Client: The target is a DUF4158 domain-containing protein from Actinomycetes, possibly a single domain of it: MARLRSFPEIGRVELIRHFTLTDADEAFLRKFRTGRNLFGAAVQLCALPWLGYVPDDVSSAPAAAVGRLSQCLGVPMGELRDYGARSQTRTDHLREIAAYAGWRCAAGTMSSSPSRCGA

The starting binder is a nanobody: QVQLVETGGGLVQPGGSLKLSCAASGSSISIYGTGWYRQAPGKQRELVATMMSDGSTYSEDSVKGRFTISRDNAKNTVYLQMNSLKPEDTAVYYCNAARYSDSILRYWGQGTQVTVSS

In silico complex, binder last:
């Protein structure tokens, strides 16, 4: 099954449930040193439990989710546009996020990408 | 550190309009992402509209087209223009300012009551 590159639309219930950061989430996200990286990592962190994967184009996140996180983090929405310009940075962040979230991946047995790991 | 004070709430009929003000002191509001939240009795506080320091904005679908967030940097004030008000808009409205630096900084106002009665 091909990986999704872009985010699906989000309903209000899923938006509130998944795009609301806890104090623990924010403490974890502090390791990402720039507002851009913090914002991009936050989008990935929220997407993982919602979708079971993170779409390749993080900047395609629903406007509602982006706006909500932008307000919460105090980072301009435009910063997300440049997140993931270098795919290795995004992939490195996703590995750290999956480890924090306790997300199990079949990767110990040759899985090729975090976006193929199911919930 | 920034202090935020909301004004402009009140009682209004359905279909009416109000303009809320959030006056900031202690720091320039322009370096913060600002937003309006609301909380109805027995419900969780919910985001209504945001404006980031670069001027970009977002509004929740339930208020899109009816509510407009704006900022006057010279007056250090953020506004929420509320048109076509409905009874479900009844809530205490709070101003919030947030900024990432070494940590996520958040500041809240005391809130202003908006009541839309049919």

Where do they meet?

Consultant: On a mostly helical surface, around target residues Ala64 to Met77. The binder's Tyr37, Thr50 and Asn96 gather around target Gln71, while its Glu46 and Arg106 form salt bridges with target Arg12 and Glu26. Numbering is sequential along each chain, with no antibody scheme. All structures and effects here come from computational prediction and may not reflect real binding.

Client: Each candidate alters the parent sequence, meaning the best binder so far. Should I expect Tyr100Asn to boost binding?

Consultant: No, expect a steep decline. Tyr100, in the binder's CDR3 loop, rests against target Thr34, Gly35, Leu38 and Val75. With asparagine, no reliable complex emerges, probably because a short polar side chain cannot cover that partly hydrophobic patch.

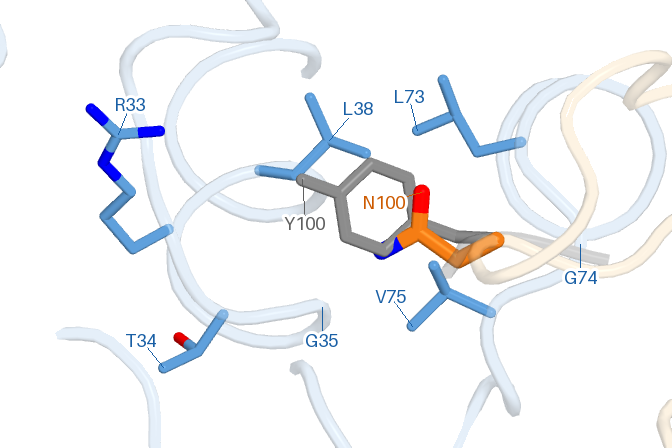
Tyr100Asn overlaid on the parent pose near target Thr34, Gly35, Leu38 and Val75, with the old side chain gray, the new one orange and target residues blue. Here and below, any dashes link polar atoms that lie close in one sampled model; the text follows the consensus of the predictions, so the two can differ.

Client: Suppose Ile104Leu is introduced. What happens to binding?

Consultant: It probably weakens. Ile104, in CDR3, makes a hydrophobic contact with target Leu73, and with leucine the binder's placement becomes uncertain. The two are the same size but branch differently, so shape may matter here.

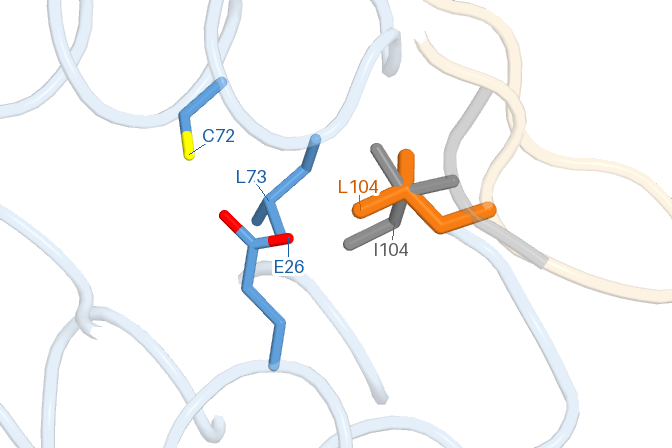
Ile104Leu beside target Glu26, Cys72 and Leu73.

Client: Is the Ala98Gln variant predicted to bind more strongly than the parent sequence?

Consultant: No, it is predicted to be much weaker. Ala98, in CDR3, just grazes target Gln71, Cys72 and Gly74. Glutamine yields no dependable pose, which suggests there is little room for a longer side chain.

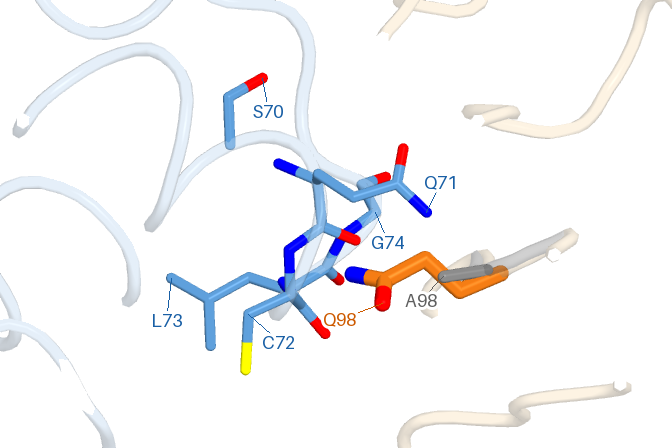
Ala98Gln overlaid on the parent pose near target Ser70 to Gly74.

Client: Is predicted binding preserved, improved or reduced following Tyr58Glu?

Consultant: Reduced, in the prediction. Tyr58, in CDR2, lies against target Ala64, Gly67 and Met77, and the glutamate variant has no settled pose. Such a nonpolar surface plausibly suits a flat ring and offers a carboxylate no partner.

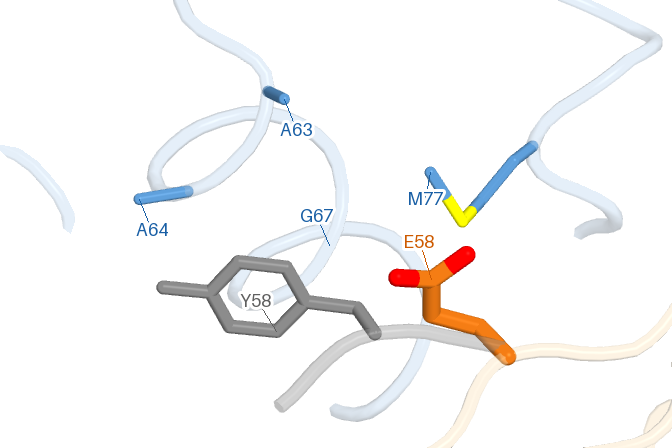
Tyr58Glu beside target Ala63, Ala64, Gly67 and Met77.

Client: Is the Ser56Tyr variant expected to keep, gain or lose binding?

Consultant: It is likely to lose binding. Ser56, in CDR2, only brushes target Met77. A ring could in principle extend that contact, but the complex becomes uncertain, perhaps because tyrosine crowds this edge.

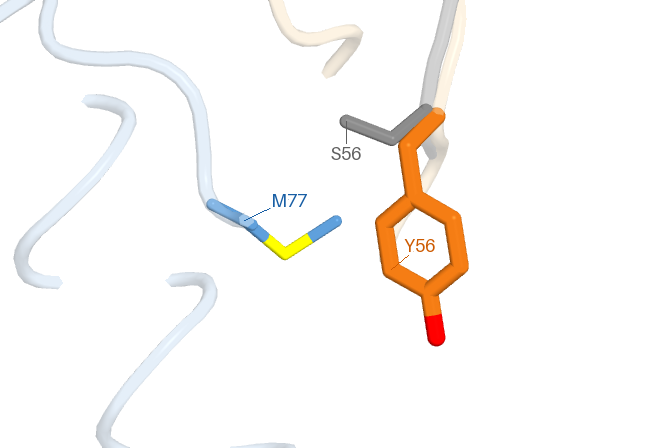
Ser56Tyr overlaid on the parent pose near target Met77.

Client: Predict the effect of Asp54Leu on complex formation.

Consultant: Complex formation is predicted to be disfavoured. Asp54, in CDR2, has only marginal contact with target Pro76, and leucine gives no trustworthy pose. So little contact does not explain the loss, though aspartate often helps to shape a turn.

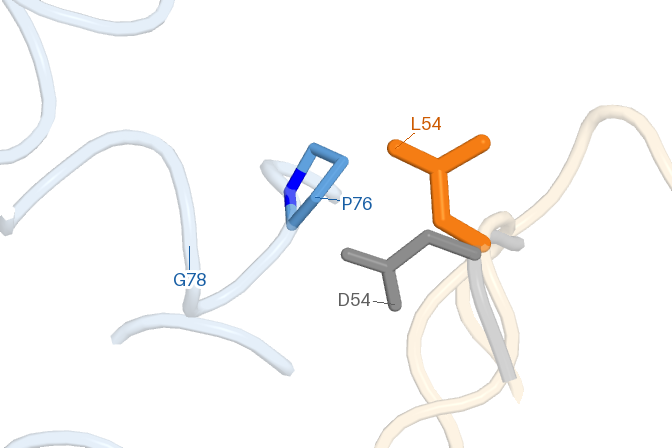
Asp54Leu overlaid on the parent pose near target Pro76 and Gly78.

Client: Should I expect a boost from the binder's Thr34Val?

Consultant: Yes, a large boost is predicted. Both residues, at this CDR1 position, scarcely reach target Gln71. The gains appear elsewhere: the backbone of binder Gly33 now hydrogen-bonds to Gln71, and binder Met52 meets target Met77. Valine keeps threonine's shape but swaps a hydroxyl for a methyl. This position usually faces a nanobody's core, so better internal packing may steady the loop. Val34 joins the parent sequence.

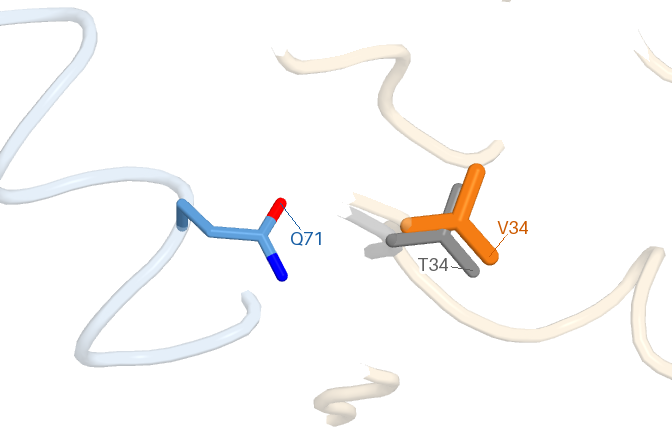
Binder Thr34Val beside target Gln71.

Client: Suppose Arg99Gly is added to that new parent. What happens?

Consultant: Binding probably weakens sharply. Arg99, in CDR3, skims target Leu73 and Gly74, and with glycine the pose is unreliable. Those light contacts hardly account for it, but the side chain may support the loop that presents Tyr100.

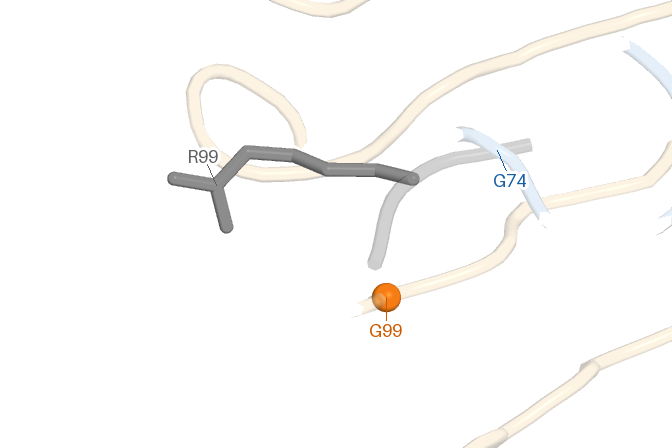
Arg99Gly beside target Gly74.

Client: Is the Arg106Lys variant a stronger binder in the predictions?

Consultant: No, it is predicted to be about equivalent. Arg106, in CDR3, forms the salt bridge with target Glu26, hydrogen-bonds to the backbone of target Cys72 and rests against that residue. Lysine keeps all of this, so either long, positive side chain seems to serve. With no clear gain, the parent sequence retains arginine.

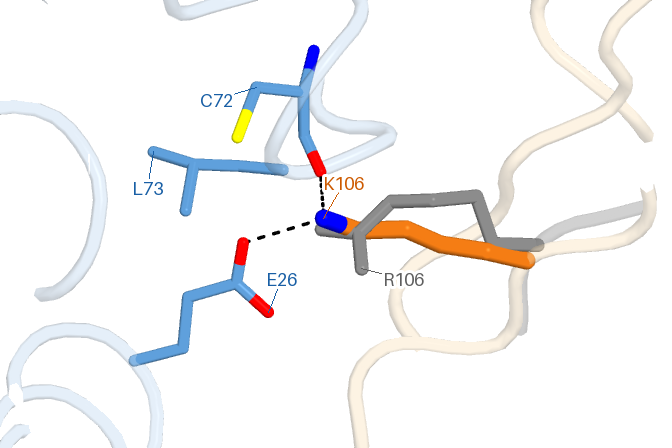
Arg106Lys beside target Glu26, Cys72 and Leu73.

Client: Does Arg99Phe preserve, improve or reduce expected binding?

Consultant: Expected binding is greatly reduced. In place of arginine's light touch on target Leu73 and Gly74, phenylalanine gives no credible complex. Since both glycine and a large ring fare badly, bulk alone seems insufficient. Arginine's charge or reach may matter, though the contacts do not show how.

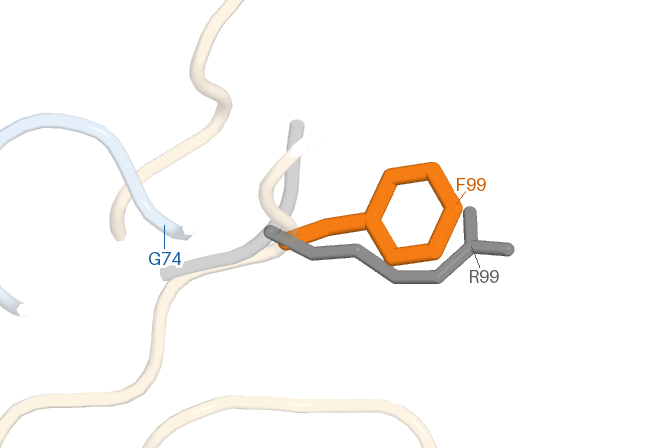
Arg99Phe overlaid on the parent pose near target Gly74.

Client: Would Tyr58Leu be expected to keep, gain or lose binding?

Consultant: It is likely to lose a great deal. In the current parent, Tyr58 covers target Ala63, Ala64 and Gly67. Leucine is hydrophobic yet finds no secure pose, so these small residues may need a broad, flat partner.

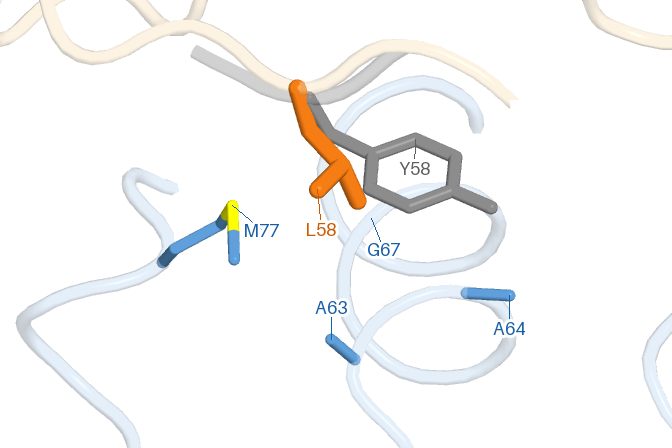
Tyr58Leu beside target Ala63, Ala64, Gly67 and Met77.

Client: What is the prediction for complex formation with Tyr100Asp?

Consultant: It is predicted to be strongly disfavoured. Besides covering its patch, Tyr100 in this parent hydrogen-bonds to the backbone of target Arg33, and its own backbone pairs with that of target Gly74. Aspartate leaves the pose in doubt. Like asparagine, it is probably too short and polar to replace the ring.

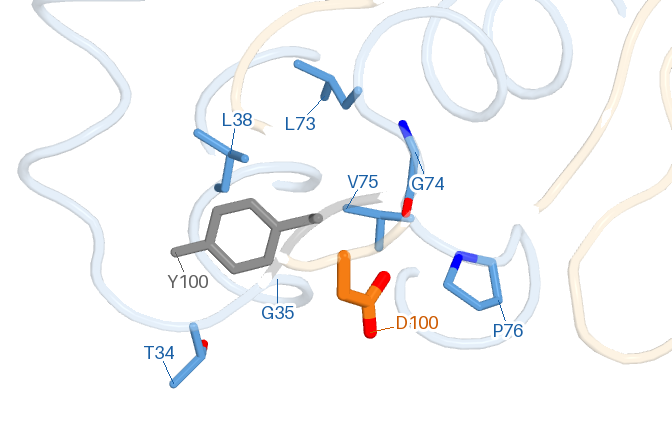
Tyr100Asp overlaid on the parent pose near target Thr34, Gly35, Leu38, Gly74 and Val75.

Client: Should I expect Asp54Ile to strengthen binding?

Consultant: No, expect a large decline. Asp54 now sits at the fringe of target Pro76, Met77 and Gly78, and isoleucine produces no convincing complex. As with leucine, a hydrophobic side chain may suit this CDR2 turn poorly, despite the nonpolar target residues nearby.

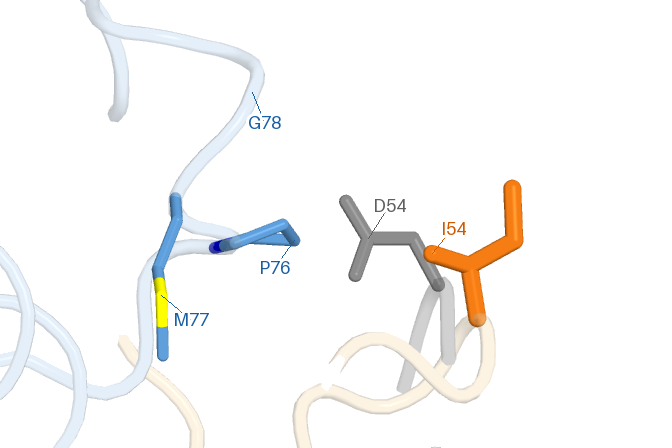
Asp54Ile overlaid on the parent pose near target Pro76, Met77 and Gly78.

Client: Suppose the binder carries Val34Gln. What happens to binding?

Consultant: It probably becomes much weaker. Valine has little contact with target Gln71, yet with glutamine the whole pose turns uncertain. That fits an inward-facing position where compact, nonpolar valine does better than either threonine or a longer polar residue.

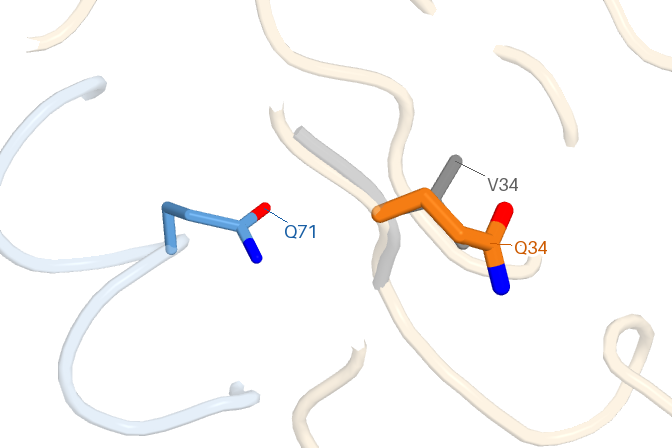
Binder Val34Gln overlaid on the parent pose near target Gln71.

Client: Is Tyr58His predicted to make a stronger binder?

Consultant: No, the prediction is a far weaker one. Histidine keeps a flat ring where tyrosine covers target Ala63, Ala64 and Gly67, but no clear pose results. Its ring may be too small or too polar.

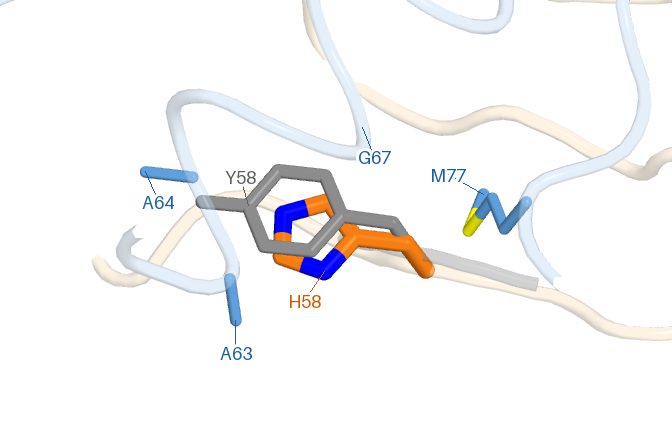
Tyr58His overlaid on the parent pose near target Ala63, Ala64, Gly67 and Met77.

Client: Is modelled binding preserved, improved or reduced following Asp54Tyr?

Consultant: Modelled binding is heavily reduced. Aspartate's glancing contact with target Pro76 to Gly78 gives way to an uncertain complex. Leucine, isoleucine and tyrosine are all bulkier and uncharged, so the loop may need aspartate's small size, its charge or both.

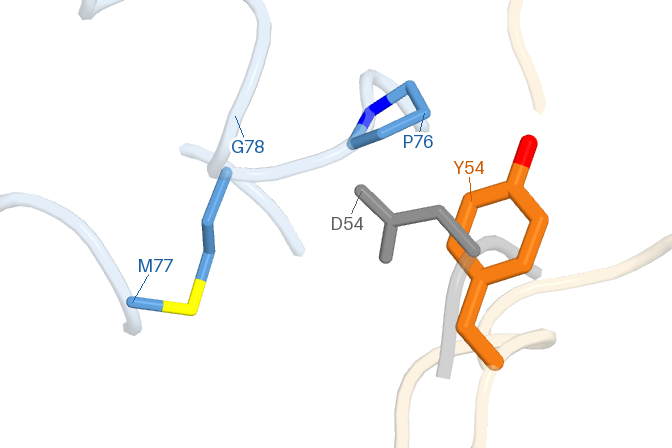
Asp54Tyr beside target Pro76, Met77 and Gly78.

Client: Is the Tyr58Asn variant expected to keep, gain or lose binding?

Consultant: It is likely to lose much of it. Asparagine removes the ring from target Ala63, Ala64 and Gly67, and the binder cannot be placed reliably. A short amide presumably leaves that stretch of helix uncovered.

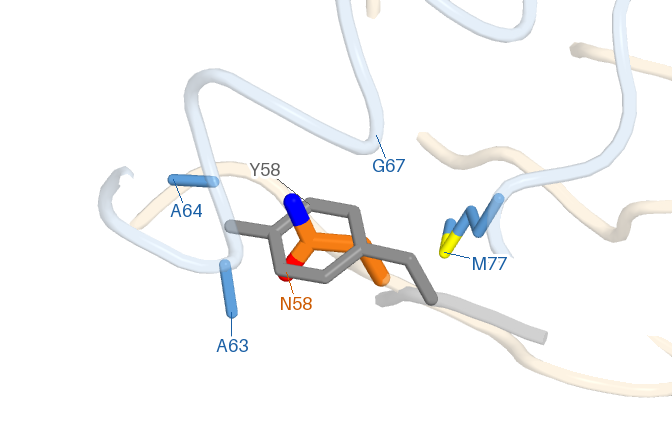
Tyr58Asn beside target Ala63, Ala64, Gly67 and Met77.

Client: Predict how Tyr58Ile affects complex formation.

Consultant: It is predicted to be strongly disfavoured. Isoleucine gives no firm pose to replace tyrosine's contact with target Ala63, Ala64 and Gly67. Charged, polar, branched and smaller aromatic replacements all fall short, which points to the large flat ring, although the hydroxyl's contribution is untested.

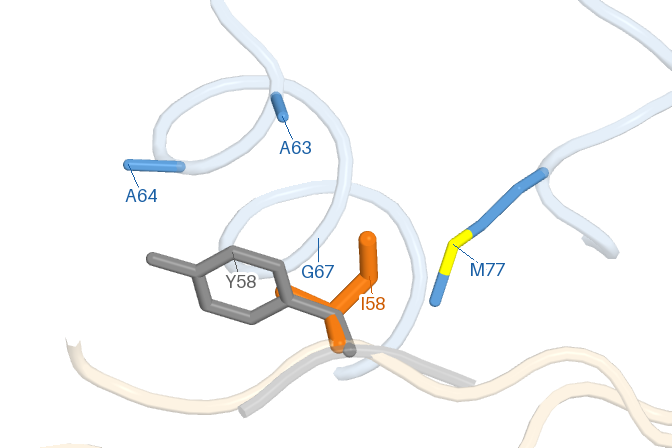
Tyr58Ile overlaid on the parent pose near target Ala63, Ala64, Gly67 and Met77.

Client: Should I expect Gly33Asn to boost binding?

Consultant: Yes, a boost is likely. Gly33, in CDR1, offers only its backbone hydrogen bond to target Gln71. Asparagine keeps that, hydrogen-bonds to target Ser70 and to the backbones of Ser70 and Val75, and rests against target Gly74. Binder Asn96 also gains a backbone hydrogen bond to Gln71.

In exchange, binder Thr50 stops packing against Gln71, and binder Met52 leaves Ser70 and Val75. An amide both donates and accepts hydrogen bonds, which suits exposed backbone where a helix ends, and this seems to outweigh the lost packing. Asn33 is carried forward.

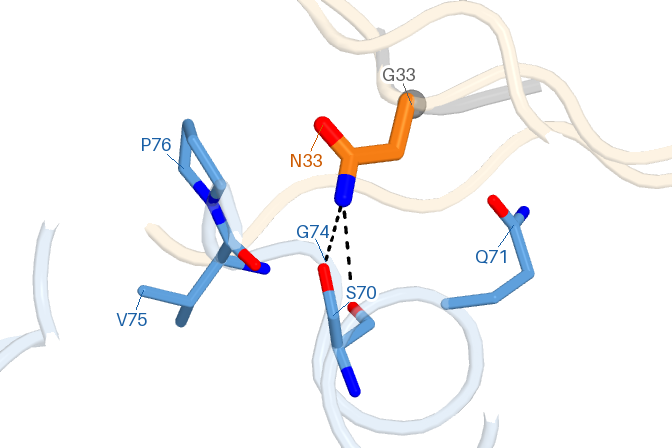
Gly33Asn beside target Ser70, Gln71, Gly74, Val75 and Pro76.

Client: Which design comes out best overall?

Consultant: The Gly33Asn/Thr34Val variant, which has a confidently modelled interface and is predicted to bind far better than the start. Its sequence is: QVQLVETGGGLVQPGGSLKLSCAASGSSISIYNVGWYRQAPGKQRELVATMMSDGSTYSEDSVKGRFTISRDNAKNTVYLQMNSLKPEDTAVYYCNAARYSDSILRYWGQGTQVTVSS

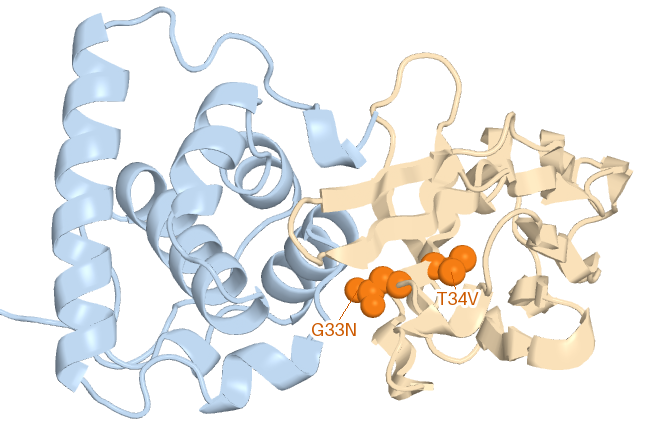
The whole final complex, with the target pale blue, the binder pale orange and the side chains that differ from the start as orange spheres.

Client: What does this target want from a binder?

Consultant: The predictions favour hydrogen bonds around target Ser70 to Val75, flanked by aromatic packing. Target Gln71 is the hub, bonding with binder Asn33, Gly35, Thr50 and Asn96 and lying against Tyr37 and Leu47. Binder position 33 benefits from a small amide, and position 34 from compact, nonpolar valine.

Tyrosine is favoured at binder position 58, over the helix at target Ala63 and Gly67, and at 100, against target Leu38 and Val75. Binder Ile104 suits target Leu73, and Met52 covers target Pro76 and Met77. Position 106 takes arginine or lysine opposite target Glu26, while binder Glu46 pairs with target Arg12, though no candidate tests that bridge.

The predictions argue against shrinking either tyrosine, swapping Ile104 for leucine, enlarging Ser56 or Ala98, or putting bulky hydrophobic residues at 54. They also favour keeping Arg99, since a residue that hardly meets the target can still matter to the modelled complex.